User: The target is a DUF1902 domain-containing protein from the Burkholderia cepacia complex, and the binder is a 91-residue minibinder.

Target: MSKVKVLALWDADAGVFSARSDDVRGFNVEAETMPELIREIEDMLPEMMRENGMEVGSGVDYEIDAQYHGVAHALEA

Starting design: HNIVFNLRGAKNPQNFIDYQGENLAEALGLDEEKAKELFKKVFEEFEKGDKEAMRKLLKEFLKEQGVEKDFDIDVKVEERRGKLVSIIVLR

Predicted structure:
């Protein structure tokens, strides 16, 4: 059984990661930090999978592909 | 199988509105912009915790769009860790 793929993208305007999955349509969570995002995913993903008619078993193997884009500003010399 | 959406109290509600509107439109072959307009209204009722208003909006929209299948629409709204969450299921 393949792992559920979760894509997390940083939304700089809102200051959150927004997470979705092509494997689980309608699944969408957000959080300000990765630990909080992981908690959101684990809270929602199994139920979203069950409602989509997917097998959950005793748990869901998932992985997060996260993209973050920022600017590291140069310090004064 | 079911058409499923989740919503959550959010700093950026527009992201949920756009994504779930796109999902509904794709699943049923509907106009994307109208589906997003629907989810804007649904999100407003979600913020009030009014699951019956959410369900009515969804049911009336599907009727207006000529969707033949008579979906049984289940809307859950609950609070988790101080934030509202919802799962909407069209069966």
């Amino acid at each position: 059984m393949s792992k559920v793929k979760v894509l997390a993208l940083w939304d700089a305007d809102a200051g959150v990661f927004s997470a979705r999955s092509d494997d689980v349509r309608g699944f969408n969570v957000e959080a300000e930090t990765m630990p909080e995002l992981i908690r959101e995913i684990e809270d929602m993903l199994p139920e979203m999978m069950r409602e989509n008619g997917m097998e959950v078993g005793s748990g869901v193997d998932y992985e997060i592909d996260a993209q973050y884009h920022g600017v590291a500003h140069a310090l004064e010399a | 199988h079911n058409i499923v959406f989740n919503l959550r109290g959010a700093k950026n509600p527009q992201n949920f509105i756009d994504y779930q509107g796109e999902n509904l439109a794709e699943a049923l072959g509907l106009d994307e912009e109208k589906a997003k307009e629907l989810f804007k209204k649904v999100f407003e009722e979600f913020e009030k915790g009014d699951k019956e208003a959410m369900r009515k909006l969804l049911k009336e929209f599907l009727k207006e769009q000529g969707v033949e299948k008579d979906f049984d629409i289940d809307v859950k709204v609950e609070e988790r860790r101080g934030k509202l969450v919802s799962i909407i299921v069209l069966r």

How does the binder sit?

Model: Its first strand runs along a target loop, with binder N6 bonding backbone to backbone with target G26. Its first helix lays F16, Y19 and Q20 over target R20, G26, N28 and E30. Binder V4, I87 and V89 cover a target helix carrying M44, E47, M48 and E51, with salt bridges nearby. All structures and outcomes here are computed predictions, untested by experiment. Each trial is compared with the parent sequence, meaning the best design so far.

User: What does V4N/Q20N do?

Model: Predicted affinity decreases sharply. Binder V4 nestles against target M48, E51 and N52, whereas asparagine hydrogen-bonds to E51 and N52 but leaves M48. The shorter binder N20 loses glutamine's bond to the target G26 backbone. Either loss could matter, and the trial cannot separate them.

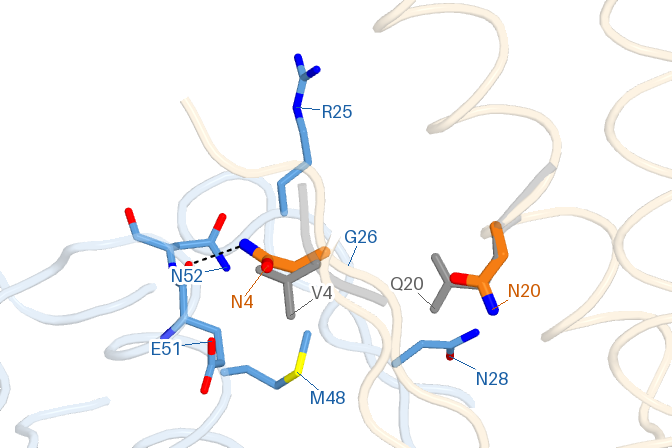
V4N/Q20N near target G26, M48, E51 and N52, with old side chains gray, new ones orange and target residues blue. Throughout, dashed lines are the polar contacts of just the one model drawn; the text follows the consensus of the predictions, so the two can differ.

User: And E26Q?

Model: Predicted affinity holds steady, so the parent sequence stays. Binder E26 forms a salt bridge with target R25, which neutral glutamine only grazes. That charge pair seems to contribute little.

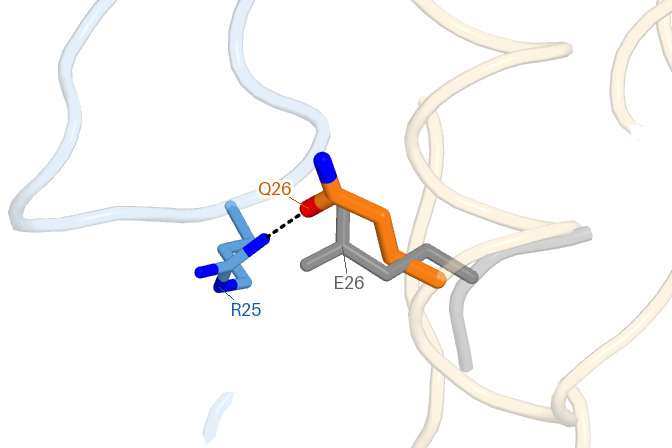
E26Q beside target R25.

User: What about R81Q?

Model: There is little change in predicted affinity, and the swap is dropped. Binder R81, in a loop, pairs with target E40 and D43 but also approaches the positive R39. Glutamine makes no lasting contact, while binder R8 gains target D43 and M44, so gains and losses may cancel.

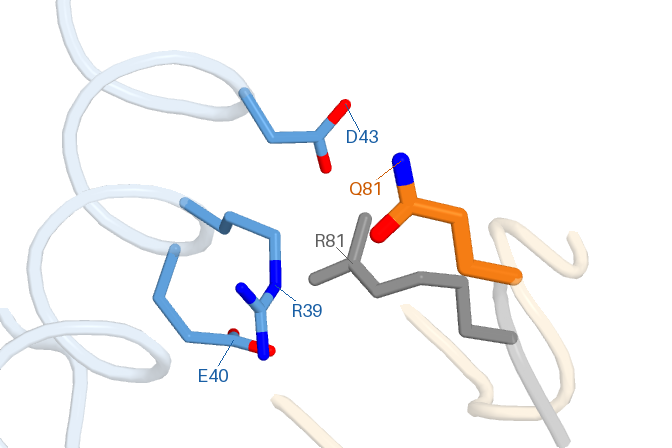
R81Q with target R39, E40 and D43.

User: How does K11T fare?

Model: Predicted affinity is about the same, and lysine stays. Threonine in this binder loop gives up a backbone hydrogen bond to target E30 and a salt bridge to E32, suggesting that neither is essential in this design.

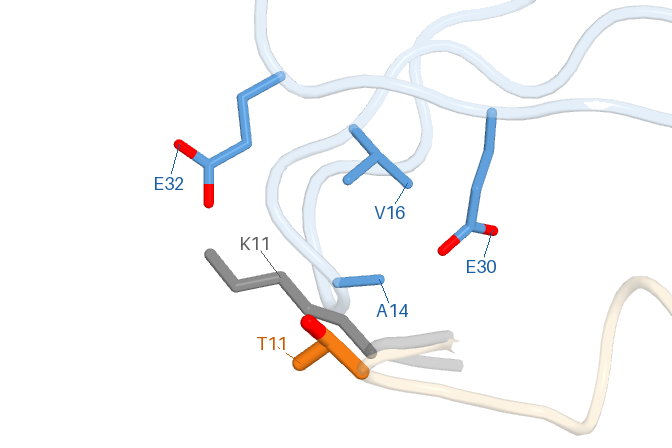
K11T near target A14, E30 and E32.

User: What happens with N6S?

Model: Predicted affinity increases, and N6S enters the parent sequence. Serine keeps the first strand's backbone pairing with target G26 and the bond to the N28 backbone, and adds a hydrogen bond to the G26 backbone. It still touches target M48. A small hydroxyl side chain probably fits this space beside the loop better than an amide.

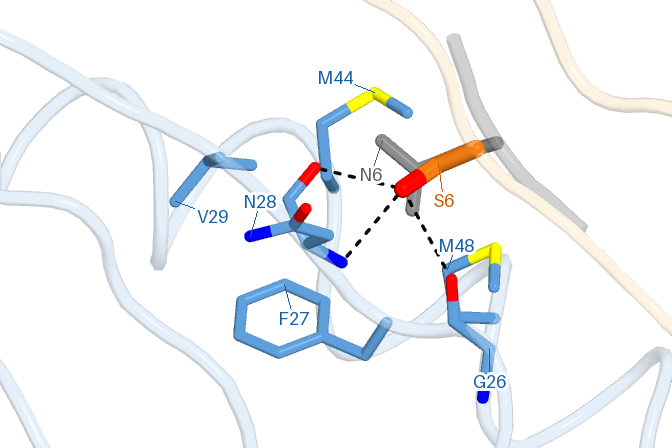
N6S among target G26, N28, M44 and M48.

User: And Q20H?

Model: This swap decreases predicted affinity. Histidine on the binder helix still rests against target G26 but loses the hydrogen bond to its backbone. Glutamine's flexible amide plausibly suits this spot better than a rigid ring.

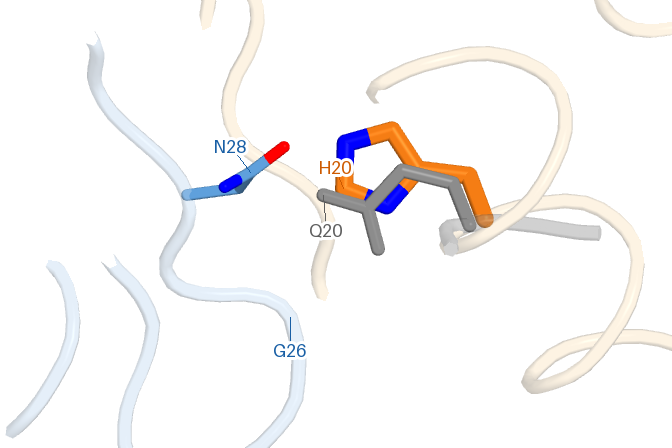
Q20H beside target G26 and N28.

User: What does S6K do?

Model: It brings a large decrease in predicted affinity. The binder can no longer be placed reliably, so there are no new contacts to read. Since serine sits close against the backbone of target G26 and N28, a long, charged lysine probably has no room.

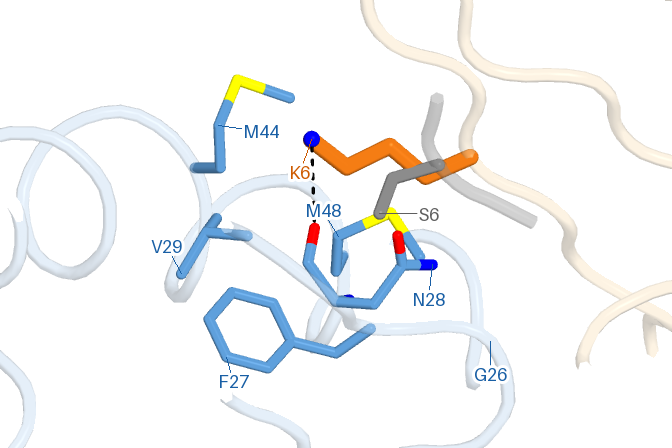
S6K with target G26, N28, M44 and M48.

User: How about N2D?

Model: Predicted affinity decreases. Near the binder's N terminus, N2 hydrogen-bonds to the backbone of target E51, and aspartate hardly meets that residue. Its side chain cannot donate a hydrogen bond, and its charge may be unwelcome beside an acidic helix.

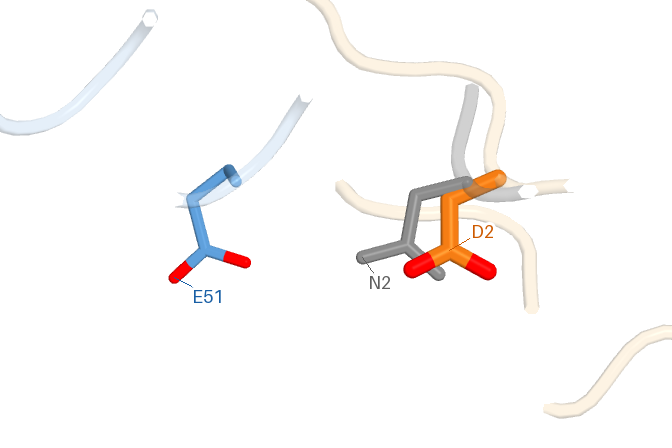
N2D beside target E51.

User: And R8K?

Model: Predicted affinity is essentially unchanged, so the swap is not kept. Lysine on the first strand preserves arginine's contact and salt bridge with target E40, and apparently serves equally well.

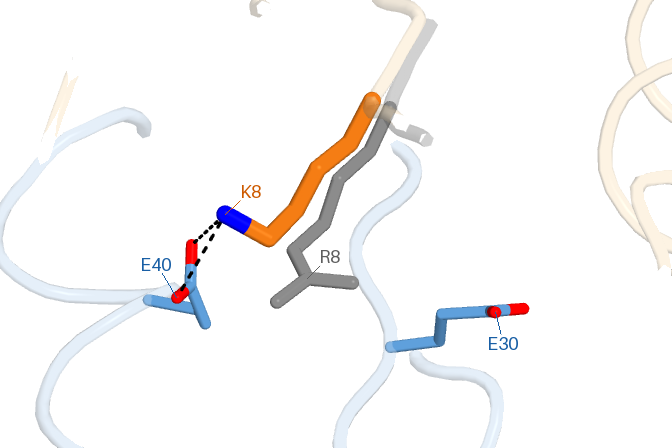
R8K near target E30 and E40.

User: What comes of R8H/Y19F?

Model: Predicted affinity increases, and both swaps join the parent sequence. Binder H8 gives up the bridge to target E40, lying instead against V29 and E30 and bonding to the E30 backbone. Binder F19, lacking tyrosine's hydroxyl, sits over target R20, G26 and N28. The binder's K11 and N12 also gain contacts at target A14, V16 and E30, although links to target D11 and R25 disappear. A closer fit along the target strands may explain the gain, but neither swap can be credited alone.

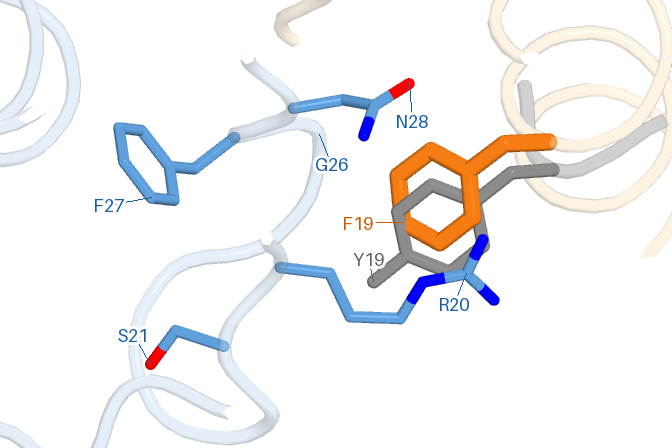
Y19F with target R20, G26 and N28.

User: What about F5E?

Model: Predicted affinity decreases. Both residues only brush target G26 and M48, so direct contacts do not explain it. Binder S6 loses target M44 and binder H8 shifts, hinting that a charge in place of the ring unsettles the first strand.

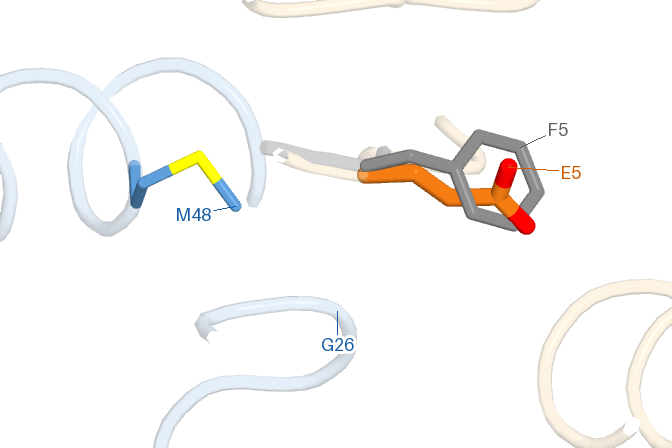
F5E near target G26 and M48.

User: How does Q20Y do?

Model: Predicted affinity decreases steeply. Tyrosine retains a hydrogen bond to the target G26 backbone and leans on N28, so that bond alone is not enough. Elsewhere, binder H8 loses target E30 and binder V4 loses target N52. The bulky ring may push the interface out of position, consistent with histidine also faring worse than glutamine.

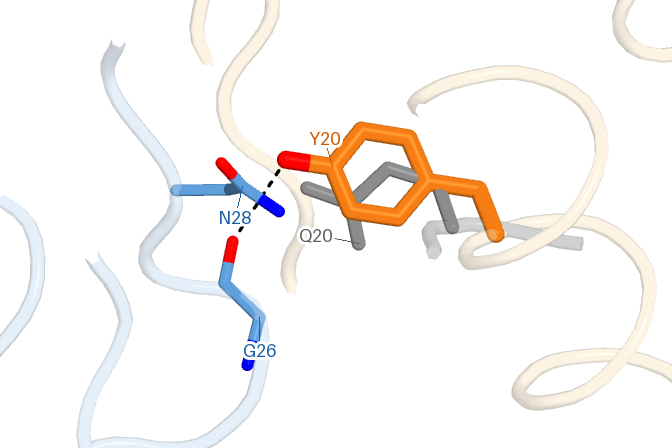
Q20Y beside target G26 and N28.

User: And K11V/V89N?

Model: Together they decrease predicted affinity. Binder V11 keeps the contacts with target V16, E30 and E32 but loses a bond to the A14 backbone. On the binder's third strand, N89 replaces valine's packing against target E51 with a hydrogen bond. The earlier tolerance of K11T casts suspicion on V89N, but that trial has a different parent sequence, and neither swap is isolated.

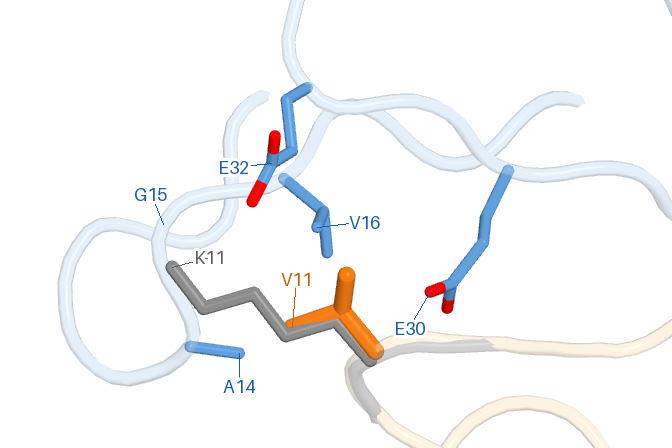
K11V among target A14, V16, E30 and E32.

User: What does N23W do?

Model: Predicted affinity increases, and the parent sequence takes on W23. Asparagine on the binder helix scarcely reaches target R25 and G26, whereas tryptophan lies against both. The salt bridge from binder E26 to target R25 returns, though binder Q20 loses its packing against G26. The broad ring probably helps by covering loop surface that asparagine leaves open.

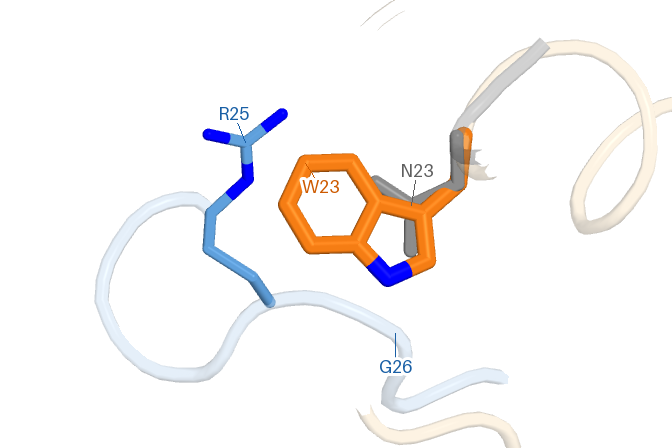
N23W beside target R25 and G26.

User: What about N15T/F16R?

Model: The pair decreases predicted affinity. On the binder helix, T15 bonds to target D11 in place of N28. Binder R16 forms salt bridges with target D11 and E30 but gives up phenylalanine's contact with N28 and V29. Binder H8 and K11 also lose their hydrogen bonds to target E30. The new charge pairs apparently fail to make up for these losses.

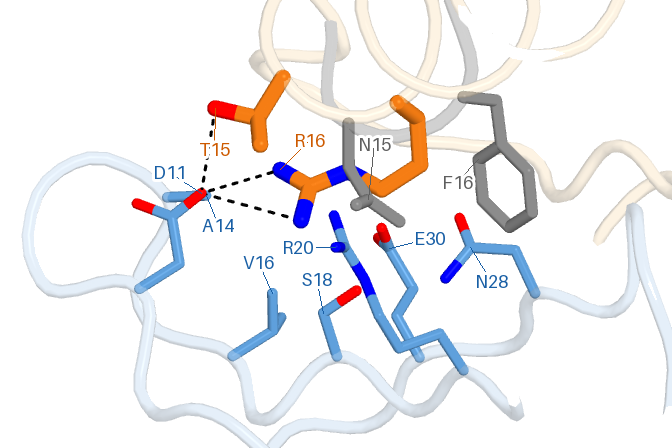
N15T/F16R near target D11, N28 and E30.

User: And K76R?

Model: Predicted affinity stays level, and lysine remains. The salt bridge from the binder's second strand moves from target E47 to E51, seemingly an even exchange.

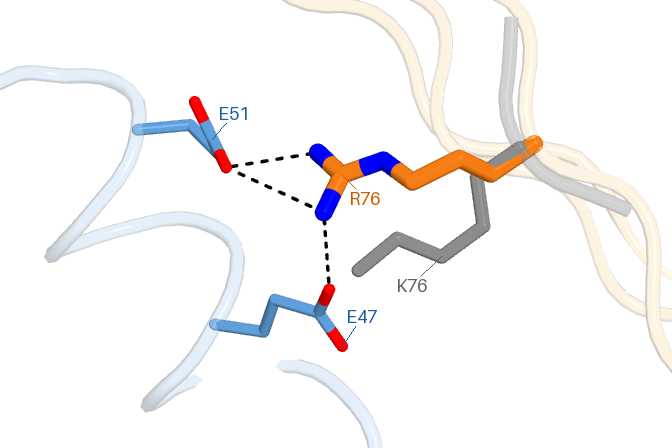
K76R with target E47 and E51.

User: What does N15T do alone?

Model: Predicted affinity decreases. Binder N15 hydrogen-bonds to target N28, while threonine only skims D11, S18 and N28, probably lacking the amide's reach. This swap could therefore account for the decrease with N15T/F16R, leaving the effect of F16R itself unresolved.

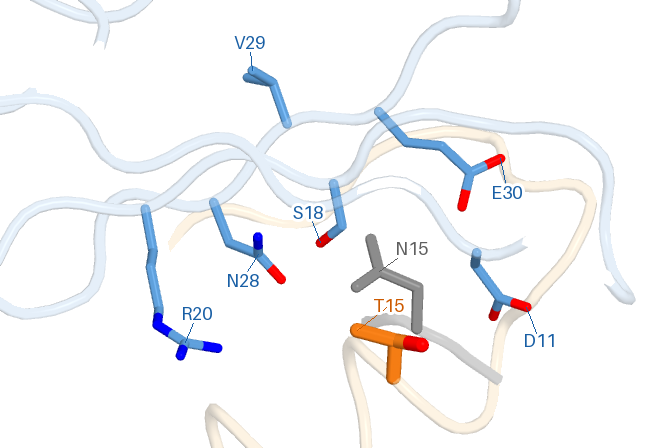
N15T near target D11, S18 and N28.

User: Which design comes out best overall?

Model: The one carrying N6S/R8H/Y19F/N23W. Its predicted affinity is far above that of the starting design, and its interface is modelled with confidence.

Final design: HNIVFSLHGAKNPQNFIDFQGEWLAEALGLDEEKAKELFKKVFEEFEKGDKEAMRKLLKEFLKEQGVEKDFDIDVKVEERRGKLVSIIVLR

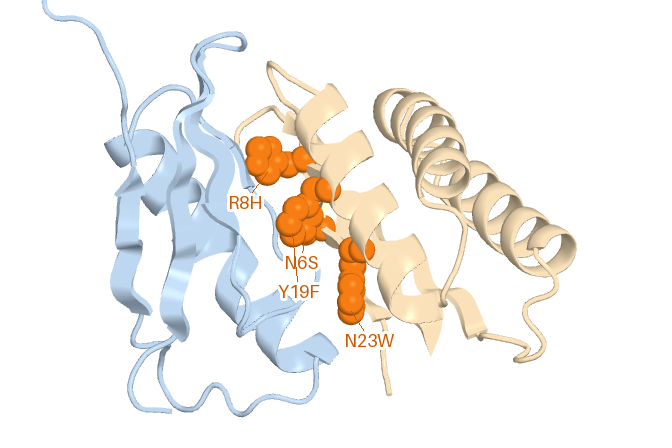
The final complex, with the target pale blue, the binder pale orange and the side chains of N6S/R8H/Y19F/N23W as orange spheres.

User: What does this target want from a binder?

Model: The predictions favor a close fit along target R25 to E30, with hydrogen bonds to its backbone. On the binder's first strand, that means a small serine at position 6, and H8, which is supported only together with F19. On the binder helix, they favor amides at 15 and 20 and a broad aromatic at 23, with F16 and F19 covering the surface around target N28.

Binder V4, I87 and V89 provide nonpolar cover for the target helix around M48 and E51, though none is tested alone. The salt bridges from binder E26, K76 and R81 appear more forgiving, since removing or moving them leaves predicted affinity about the same.

The predictions argue against lysine at binder position 6, histidine or tyrosine at 20, threonine at 15, and acidic residues at 2 or 5. They also give no support to trading packing for new polar contacts at 4, 16 or 89, although that evidence comes only from paired swaps.